# Mutating a minibinder against a bacterial SRPBCC domain-containing protein

Target, an SRPBCC domain-containing protein from Bacteria: MFAAIATPKGLDAWWTMHSSGAAQTDAVWQLGFGPEYNWHATITICEPNRAIEWTLTDAMEDWLQTRVGFRLAEAEGVTTVEFYHRGWAEPSKHFCISSYCWATYLRLLKRYVERGEVVSYTARDEA

Starting minibinder: MIKNKEFKIKLKVKLKKGNSYLELIVEKDKNGLYDNFFKMKLSKKDLGDFSKKEIFQILFDLIEEFEDEEMKEEFKEILKKFFKKQ

Backbone model:
């Protein structure tokens, strides 16, 4: 589970087109969403197998300084996943769409973790 | 206008399917910033798979609980337009 959310291969399986970075506090990540969208984030929380958080440092204007993160709790073969995107300055139209998009990506994360299913980046809108 | 009086949103909806769930929480924190939280359960046995239509519906239901009627209508229209592009 943690590898799916804390490695480039993991993020590329359900969210990003291409990414790079290490799961270490202060590490800088590249987050790619196509040829013209290459964003950057810094890891601001890393608790192995429990939590990871990126702070967006180079992204769309309304994502700058927002935090994207995961918290995991495991008991009896079940993992409870808490995901968040916090720190938006306003409840904009983009904030609303992001709530929908995150939910659709989290369902792809679920498929990846539970079934090993990887939906290619270009096929995710149809999946 | 008094911004520190702004509406306090903590809105929660939950989609259940078998042993699986997806919970969405939208809230405004004490510093005036807005947050999206999601909770879900993963297991080796998967009894539920959420469709985009089901996700659209729970978010639409969440928006219906907004107090600001203008924001509610704007968000519903944007979400419908975005979902139709799918």
């Amino acid at each position: 589970m943690f590898a799916a959310i804390a490695t480039p291969k993991g993020l590329d399986a359900w969210w990003t087109m291409h990414s790079s970075g290490a799961a270490q506090t202060d590490a800088v990540w590249q987050l790619g969403f196509g040829p013209e969208y290459n964003w950057h984030a810094t890891i601001t929380i890393c608790e192995p197998n429990r939590a990871i958080e990126w702070t967006l440092t180079d992204a769309m204007e309304d994502w700058l300084q927002t935090r994207v993160g995961f918290r995991l709790a495991e008991a009896e073969g079940v993992t409870t996943v808490e995901f968040y995107h916090r720190g938006w300055a306003e409840p904009s139209k983009h904030f609303c769409i992001s709530s929908y998009c995150w939910a659709t990506y989290l369902r792809l994360l679920k498929r990846y973790v539970e079934r090993g299913e990887v939906v290619s980046y270009t096929a995710r809108d149809e999946a | 206008m008094i911004k520190n009086k702004e509406f306090k949103i903590k809105l929660k909806v939950k989609l259940k399917k078998g042993n699986s769930y997806l919970e969405l929480i939208v809230e405004k924190d004490k510093n005036g910033l807005y947050d999206n939280f999601f909770k879900m359960k993963l297991s080796k046995k998967d009894l539920g798979d959420f469709s985009k239509k089901e996700i659209f519906q729970i978010l639409f239901d969440l928006i219906e609980e907004f107090e600001d009627e203008e924001m509610k209508e704007e968000f519903k229209e944007i979400l419908k337009k975005f979902f139709k592009k799918q």

All structures and effects on binding described here were computed by a prediction model, and none was measured in a laboratory.

## Step 1: M40Q

Binder M40, in the third strand, paired its backbone with target V81 and rested its side chain against target V81, L106 and L109. Changing it to glutamine was predicted to weaken binding, so the starting design remained the running best.

Q40 kept the pairing and added a hydrogen bond to the backbone of target L106, but the hydrophobic contacts disappeared. A polar amide was probably a poor substitute for methionine among these aliphatic side chains.

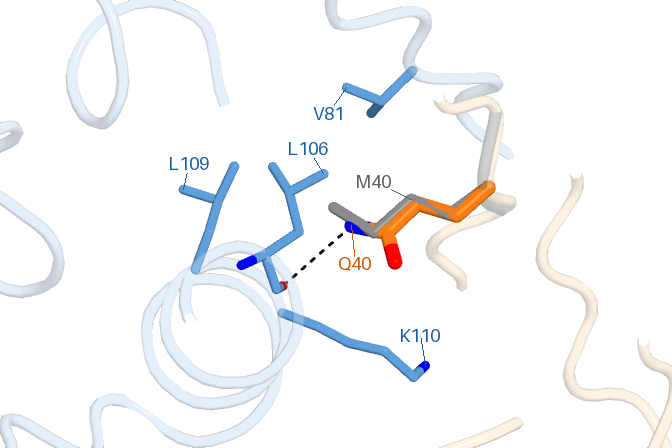
M40Q beside target V81, L106, L109 and K110, with the old side chain in gray, the new one in orange and target residues in blue. Only one of the repeated predictions is pictured each time, with dashes for its possible hydrogen bonds; the text counts only contacts that most of the models share.

## Step 2: G48D

Binder G48, in a loop, made a backbone hydrogen bond to target K110. With aspartate there, predicted binding was about the same, and the mutation was not kept.

The bond survived, as it needed no particular side chain. The new carboxylate found no partner on the target.

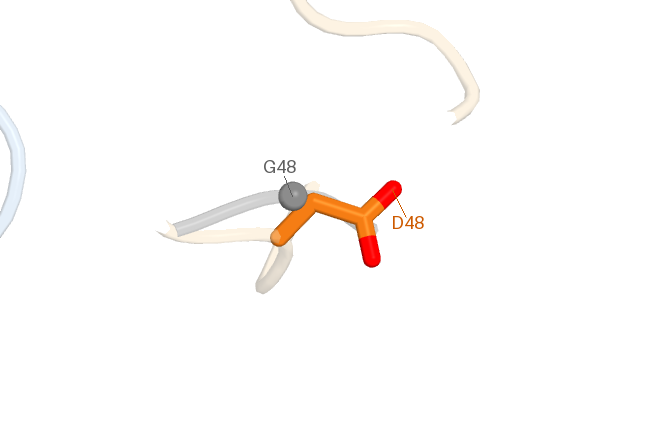
G48D, with no target residue close enough to be drawn.

## Step 3: F75Y

Binder F75, in the third helix, lay against target P91, S92 and C96. Tyrosine was expected neither to help nor to hurt, and the running best stood.

Y75 kept those neighbors, reached target K93 and hydrogen-bonded to the backbone of target P91 and K93. The new bonds may only have replaced ones that these groups would otherwise make with water.

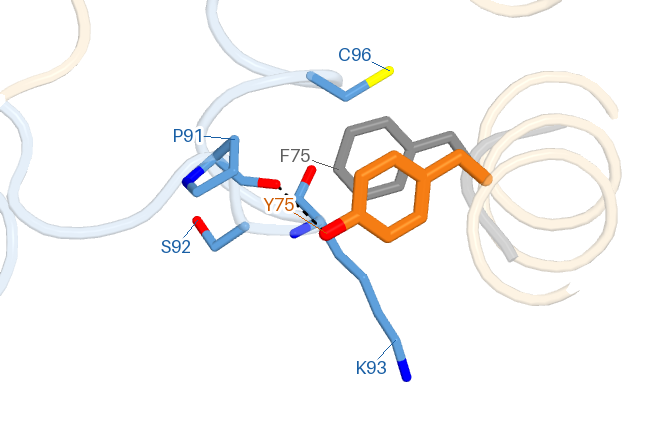
F75Y with target P91, S92, K93 and C96.

## Step 4: N36Q

Binder N36, in the third strand, paired its backbone with target H85, touched target F95 and hydrogen-bonded to target S99. Lengthening it to glutamine left predicted binding essentially unchanged, so it was not adopted.

Q36 added hydrogen bonds to target S98 and the backbone of target F95. The site apparently had room for a longer side chain but offered little reward for more polar contacts.

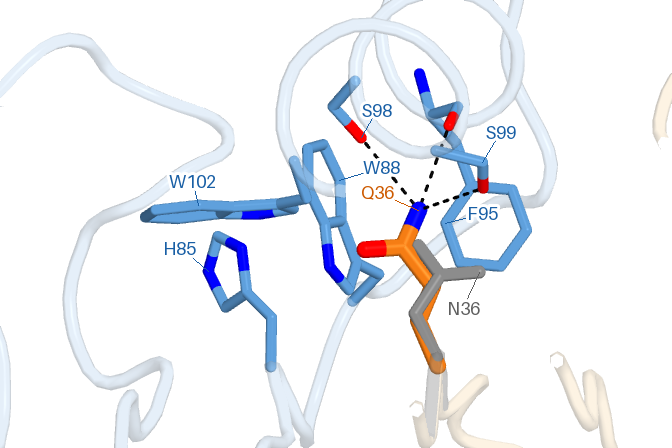
N36Q among target H85, W88, F95, S98, S99 and W102.

## Step 5: N36Q+F37M+K39D+L79F

N36Q returned with three other mutations. In the binder's third strand, F37 had leaned on target Y84 and R86, and K39 on target E82, while binder L79 in the third helix had touched target Y100. The combination was less likely to bind, by the model, and was dropped.

M37 lost target R86, D39 put a negative charge beside target E82, and F79 made no lasting contact. Since N36Q alone had been neutral, charge repulsion and lost packing were plausible causes, though no single mutation could be blamed.

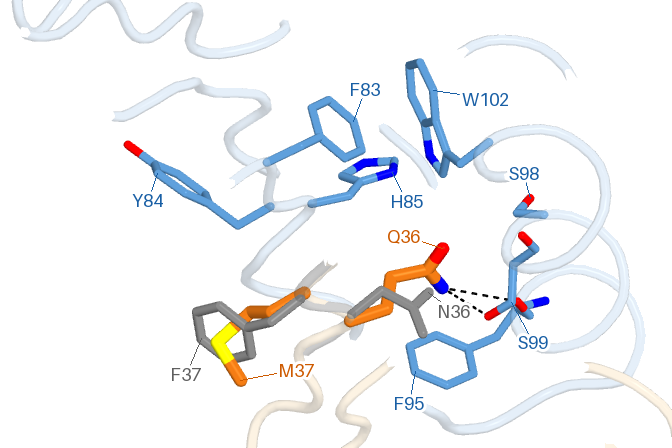
N36Q+F37M with nearby target residues, including Y84, H85, F95 and S99.

## Step 6: D35L

Binder D35, in the third strand, formed a salt bridge with target R86 and a hydrogen bond to the backbone of target G87. Leucine was predicted to weaken binding greatly and was rejected.

L35 still touched target R86 but could make neither polar interaction. Aspartate and leucine are similar in shape, so the carboxylate was probably what mattered.

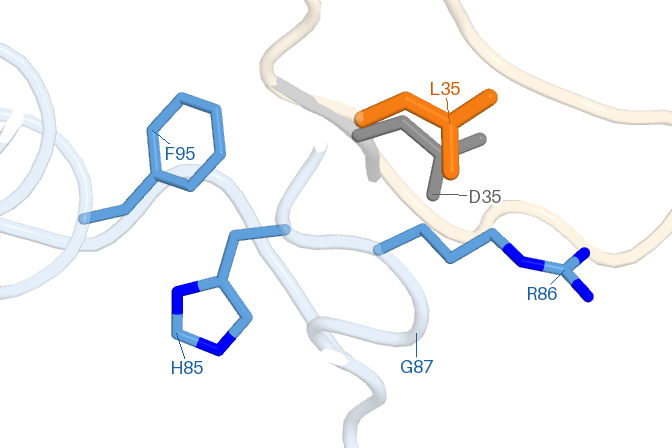
D35L beside target H85, R86, G87 and F95.

## Step 7: F38Y+G48E+K52E+F82W

Binder F38, in the third strand, paired with target F83 and nestled among target F83, S99, W102, A103 and L106. Binder G48 bonded to target K110, and binder K52, in the second helix, sat near the like charge of target R107 while hydrogen-bonding to the backbone of target R124 and D125. Binder F82, in the third helix, covered target I97, Y100 and C101. Mutating all four was expected to hurt badly, and none was carried forward.

E52 gained a salt bridge with target R107 but gave up the backbone bonds. Y38 added a hydrogen bond to the backbone of target S99, while E48 and W82 kept their predecessors' contacts. Burying a hydroxyl at 38 or losing the lysine's bonds may have been costly, but the effects could not be separated.

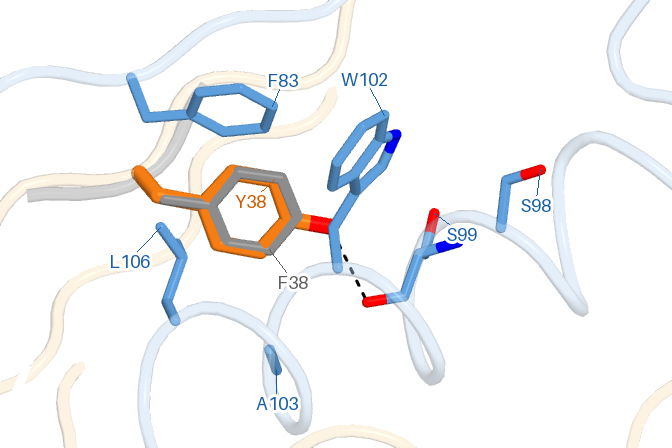
F38Y among target F83, S98, S99, W102, A103 and L106.

## Step 8: L59D

Binder L59, in the second helix, rested on target S99 and Y100. Aspartate made the design less likely to bind, by the model, so leucine stayed.

D59 hydrogen-bonded to target S99 and the backbone of target Y100. Those bonds probably could not repay the cost of stripping water from a charge placed between helices.

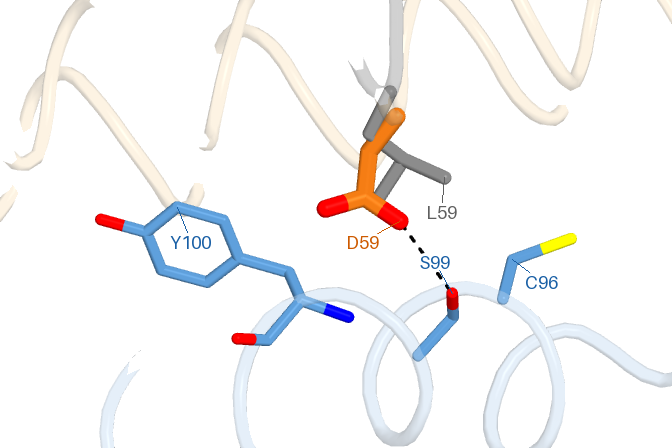
L59D with target C96, S99 and Y100.

## Step 9: Q86I

Binder Q86, the C-terminal residue, only grazed target Y100 and D125. Isoleucine was predicted to weaken binding and was discarded.

I86 merely brushed target Y100. Some distant contacts vanished, including the hydrogen bond from binder S20 to target K110, but the local contacts did not explain the result.

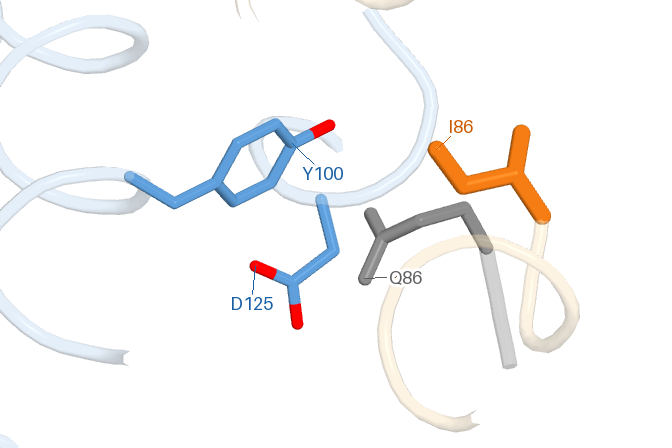
Q86I near target Y100 and D125.

## Step 10: L33W+Y34I+L42Y+F56N

In the binder's third strand, L33 touched target G87, and Y34 paired with target G87 and W88 while lying across target A89, E90, P91 and F95. Binder L42 paired with target T79 and sat among target M1, V81, K110, V113 and E114, while binder F56, in the second helix, skimmed target Y100. By the model, this combination was far less likely to bind, and it was set aside.

W33 reached target W88 and A89, I34 traded A89 for W88, and N56 remained marginal. Y42 bonded to the backbone of target L106 but lost target V113, and binder M40 lost target L109. Tyrosine may have crowded the patch shared by 40 and 42, although the other mutations could also have been responsible.

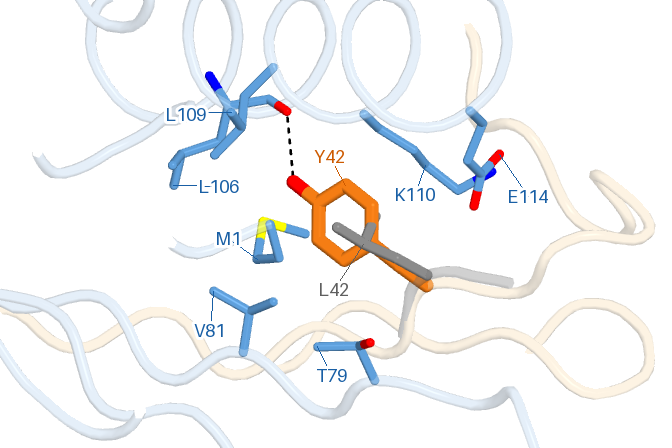
L42Y with surrounding target residues, including V81, L106, L109, K110 and E114.

## Step 11: M40A

Binder M40, the residue against target V81, L106 and L109, was next shortened to alanine. This was expected to hurt severely, and methionine was retained.

Only the backbone pairing remained, and binder L42 also lost target V113 and E114. Together with the milder penalty for glutamine, this suggested that the site needed both bulk and hydrophobicity.

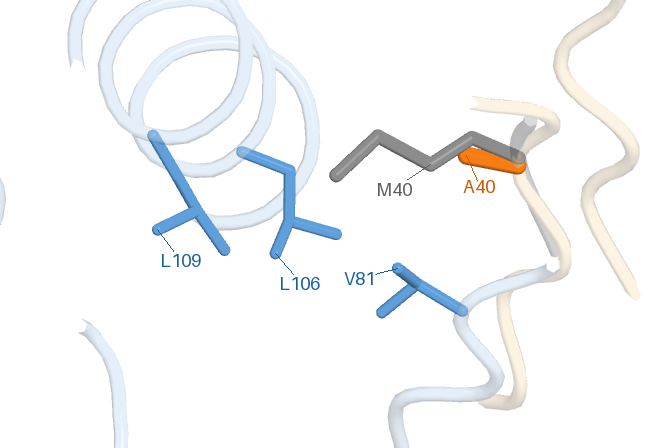
M40A facing target V81, L106 and L109.

## Step 12: K44Y

Binder K44, in the loop after the third strand, had no stable contact with the target. Tyrosine there was predicted to weaken binding, leaving the running best unchanged.

Y44 reached target V113 and E114, but binder S20 lost its bond to target K110 and binder D49 lost its salt bridge with target R111. The ring may have gained its contacts by disturbing others.

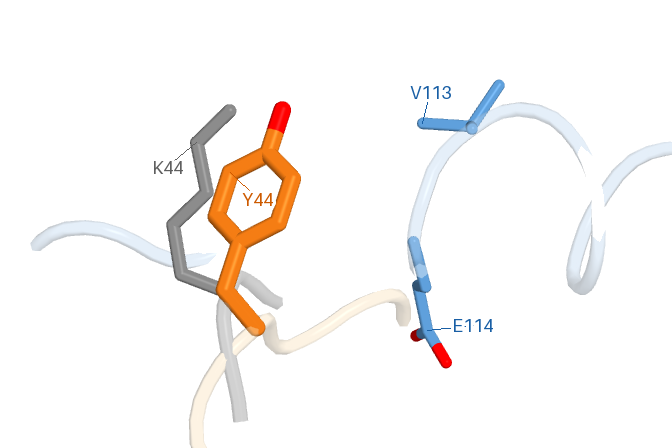
K44Y beside target V113 and E114.

## Step 13: N36I+F37V+L47P+F75T

Binder N36 had contacted target H85, F95 and S99, and binder F37 had lain on target Y84 and R86. Binder L47, in a loop, had no persistent partner, while binder F75 touched target P91, S92 and C96. Together these mutations were predicted to strengthen binding, and all four entered the running best.

I36 kept the backbone pairing and gave up the hydrogen bond to target S99, settling against target W88, F95 and S99. V37 touched target E82, P47 met target E114 and R115, and T75 touched target I97. Isoleucine and valine favor strands, isoleucine suits aromatic neighbors, and proline may have stiffened the loop. Any of these could have contributed, as none was tried alone.

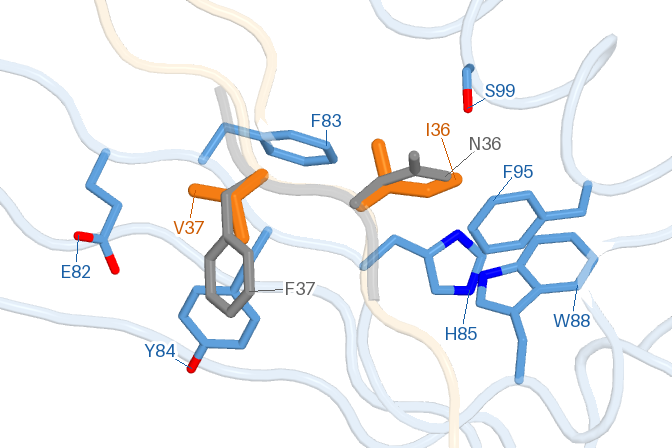
N36I+F37V with nearby target residues, including E82, Y84, H85, W88, F95 and S99.

## Step 14: F83L

In the new running best, binder F83, in the third helix, made only glancing contact with target Y100. Leucine made no real difference to predicted binding and was not kept.

L83 had no lasting target contact, which suggested that the ring had contributed little.

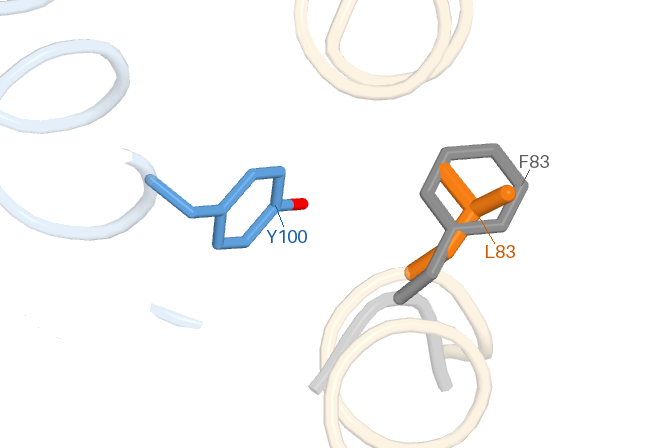
F83L near target Y100.

## Step 15: F50L

Binder F50, in a loop, hydrogen-bonded through its backbone to target R107 and leaned on target R107 and K110. With leucine, the design was about as likely to bind, by the model, so phenylalanine stayed.

L50 preserved these interactions. A nonpolar side chain seemed sufficient against the long stems of arginine and lysine, with or without a ring.

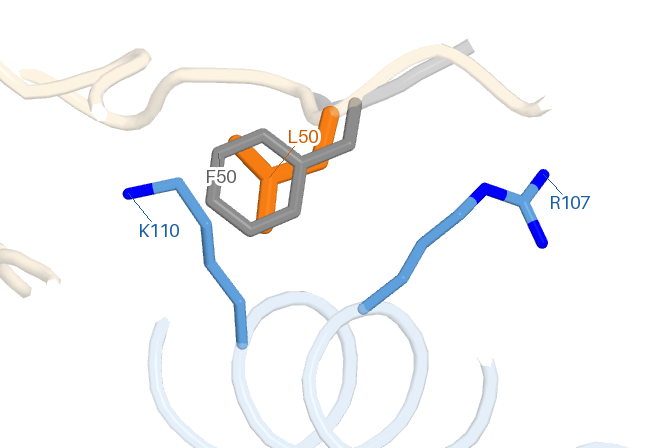
F50L beside target R107 and K110.

## Step 16: F82R

Binder F82, in the third helix, had lain over target I97, Y100 and C101. Arginine was expected to help, and this design became the running best.

R82 kept target I97 and Y100, lost C101 and made no salt bridge. Its stem may have supplied enough packing while its charged tip faced water, but the contacts did not clearly explain the predicted gain.

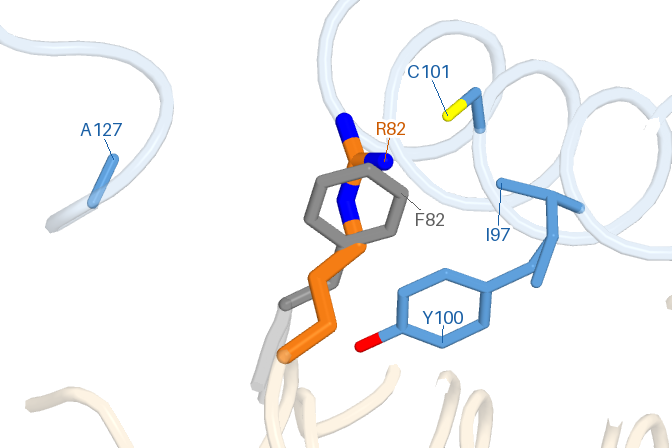
F82R with target I97, Y100, C101 and A127.

## The resulting design

The best design overall carried N36I+F37V+L47P+F75T+F82R. It was predicted to bind better than the start, and the model was confident in its interface.

Final minibinder: MIKNKEFKIKLKVKLKKGNSYLELIVEKDKNGLYDIVFKMKLSKKDPGDFSKKEIFQILFDLIEEFEDEEMKEETKEILKKRFKKQ

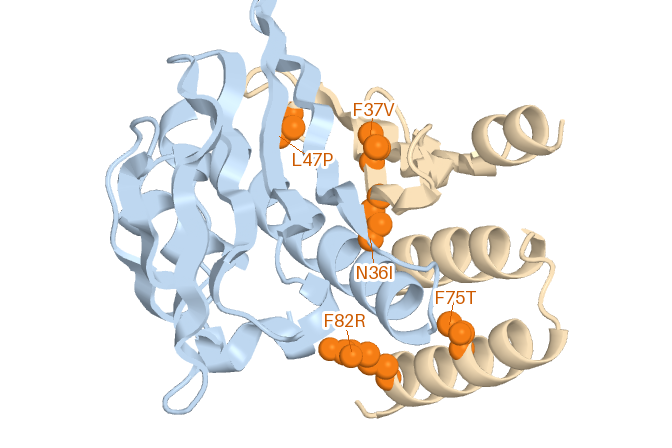
The whole final complex, with the target in pale blue, the binder in pale orange and side chains that differ from the start as orange spheres.

## What this target wants from a binder

The predictions favored a binder strand, residues 34 to 42, paired backbone to backbone with the target between T79 and W88, with hydrophobic side chains reaching toward the neighboring target helix. The clearest needs were a long nonpolar residue at binder 40, against target V81, L106 and L109, and aspartate at binder 35. That aspartate kept its bond to target G87 in the final design, though not its salt bridge with target R86. Binder Y34, F38 and L42 also made broad contacts, but were mutated only in groups.

Against target S99 and Y100, the model preferred leucine to aspartate at binder 59, and beside target I97 and Y100 it preferred arginine to phenylalanine at binder 82. It favored binder I36, V37, P47 and T75 as a set, and tolerated the single substitutions tried at binder 48, 50 and 83.

The predictions argued against shrinking binder 40, making 40 or 59 polar, replacing D35 with a hydrophobic residue, or putting tyrosine at 44 or isoleucine at 86. More tentatively, they disfavored an acid facing target E82. Extra hydrogen bonds alone brought no predicted gain.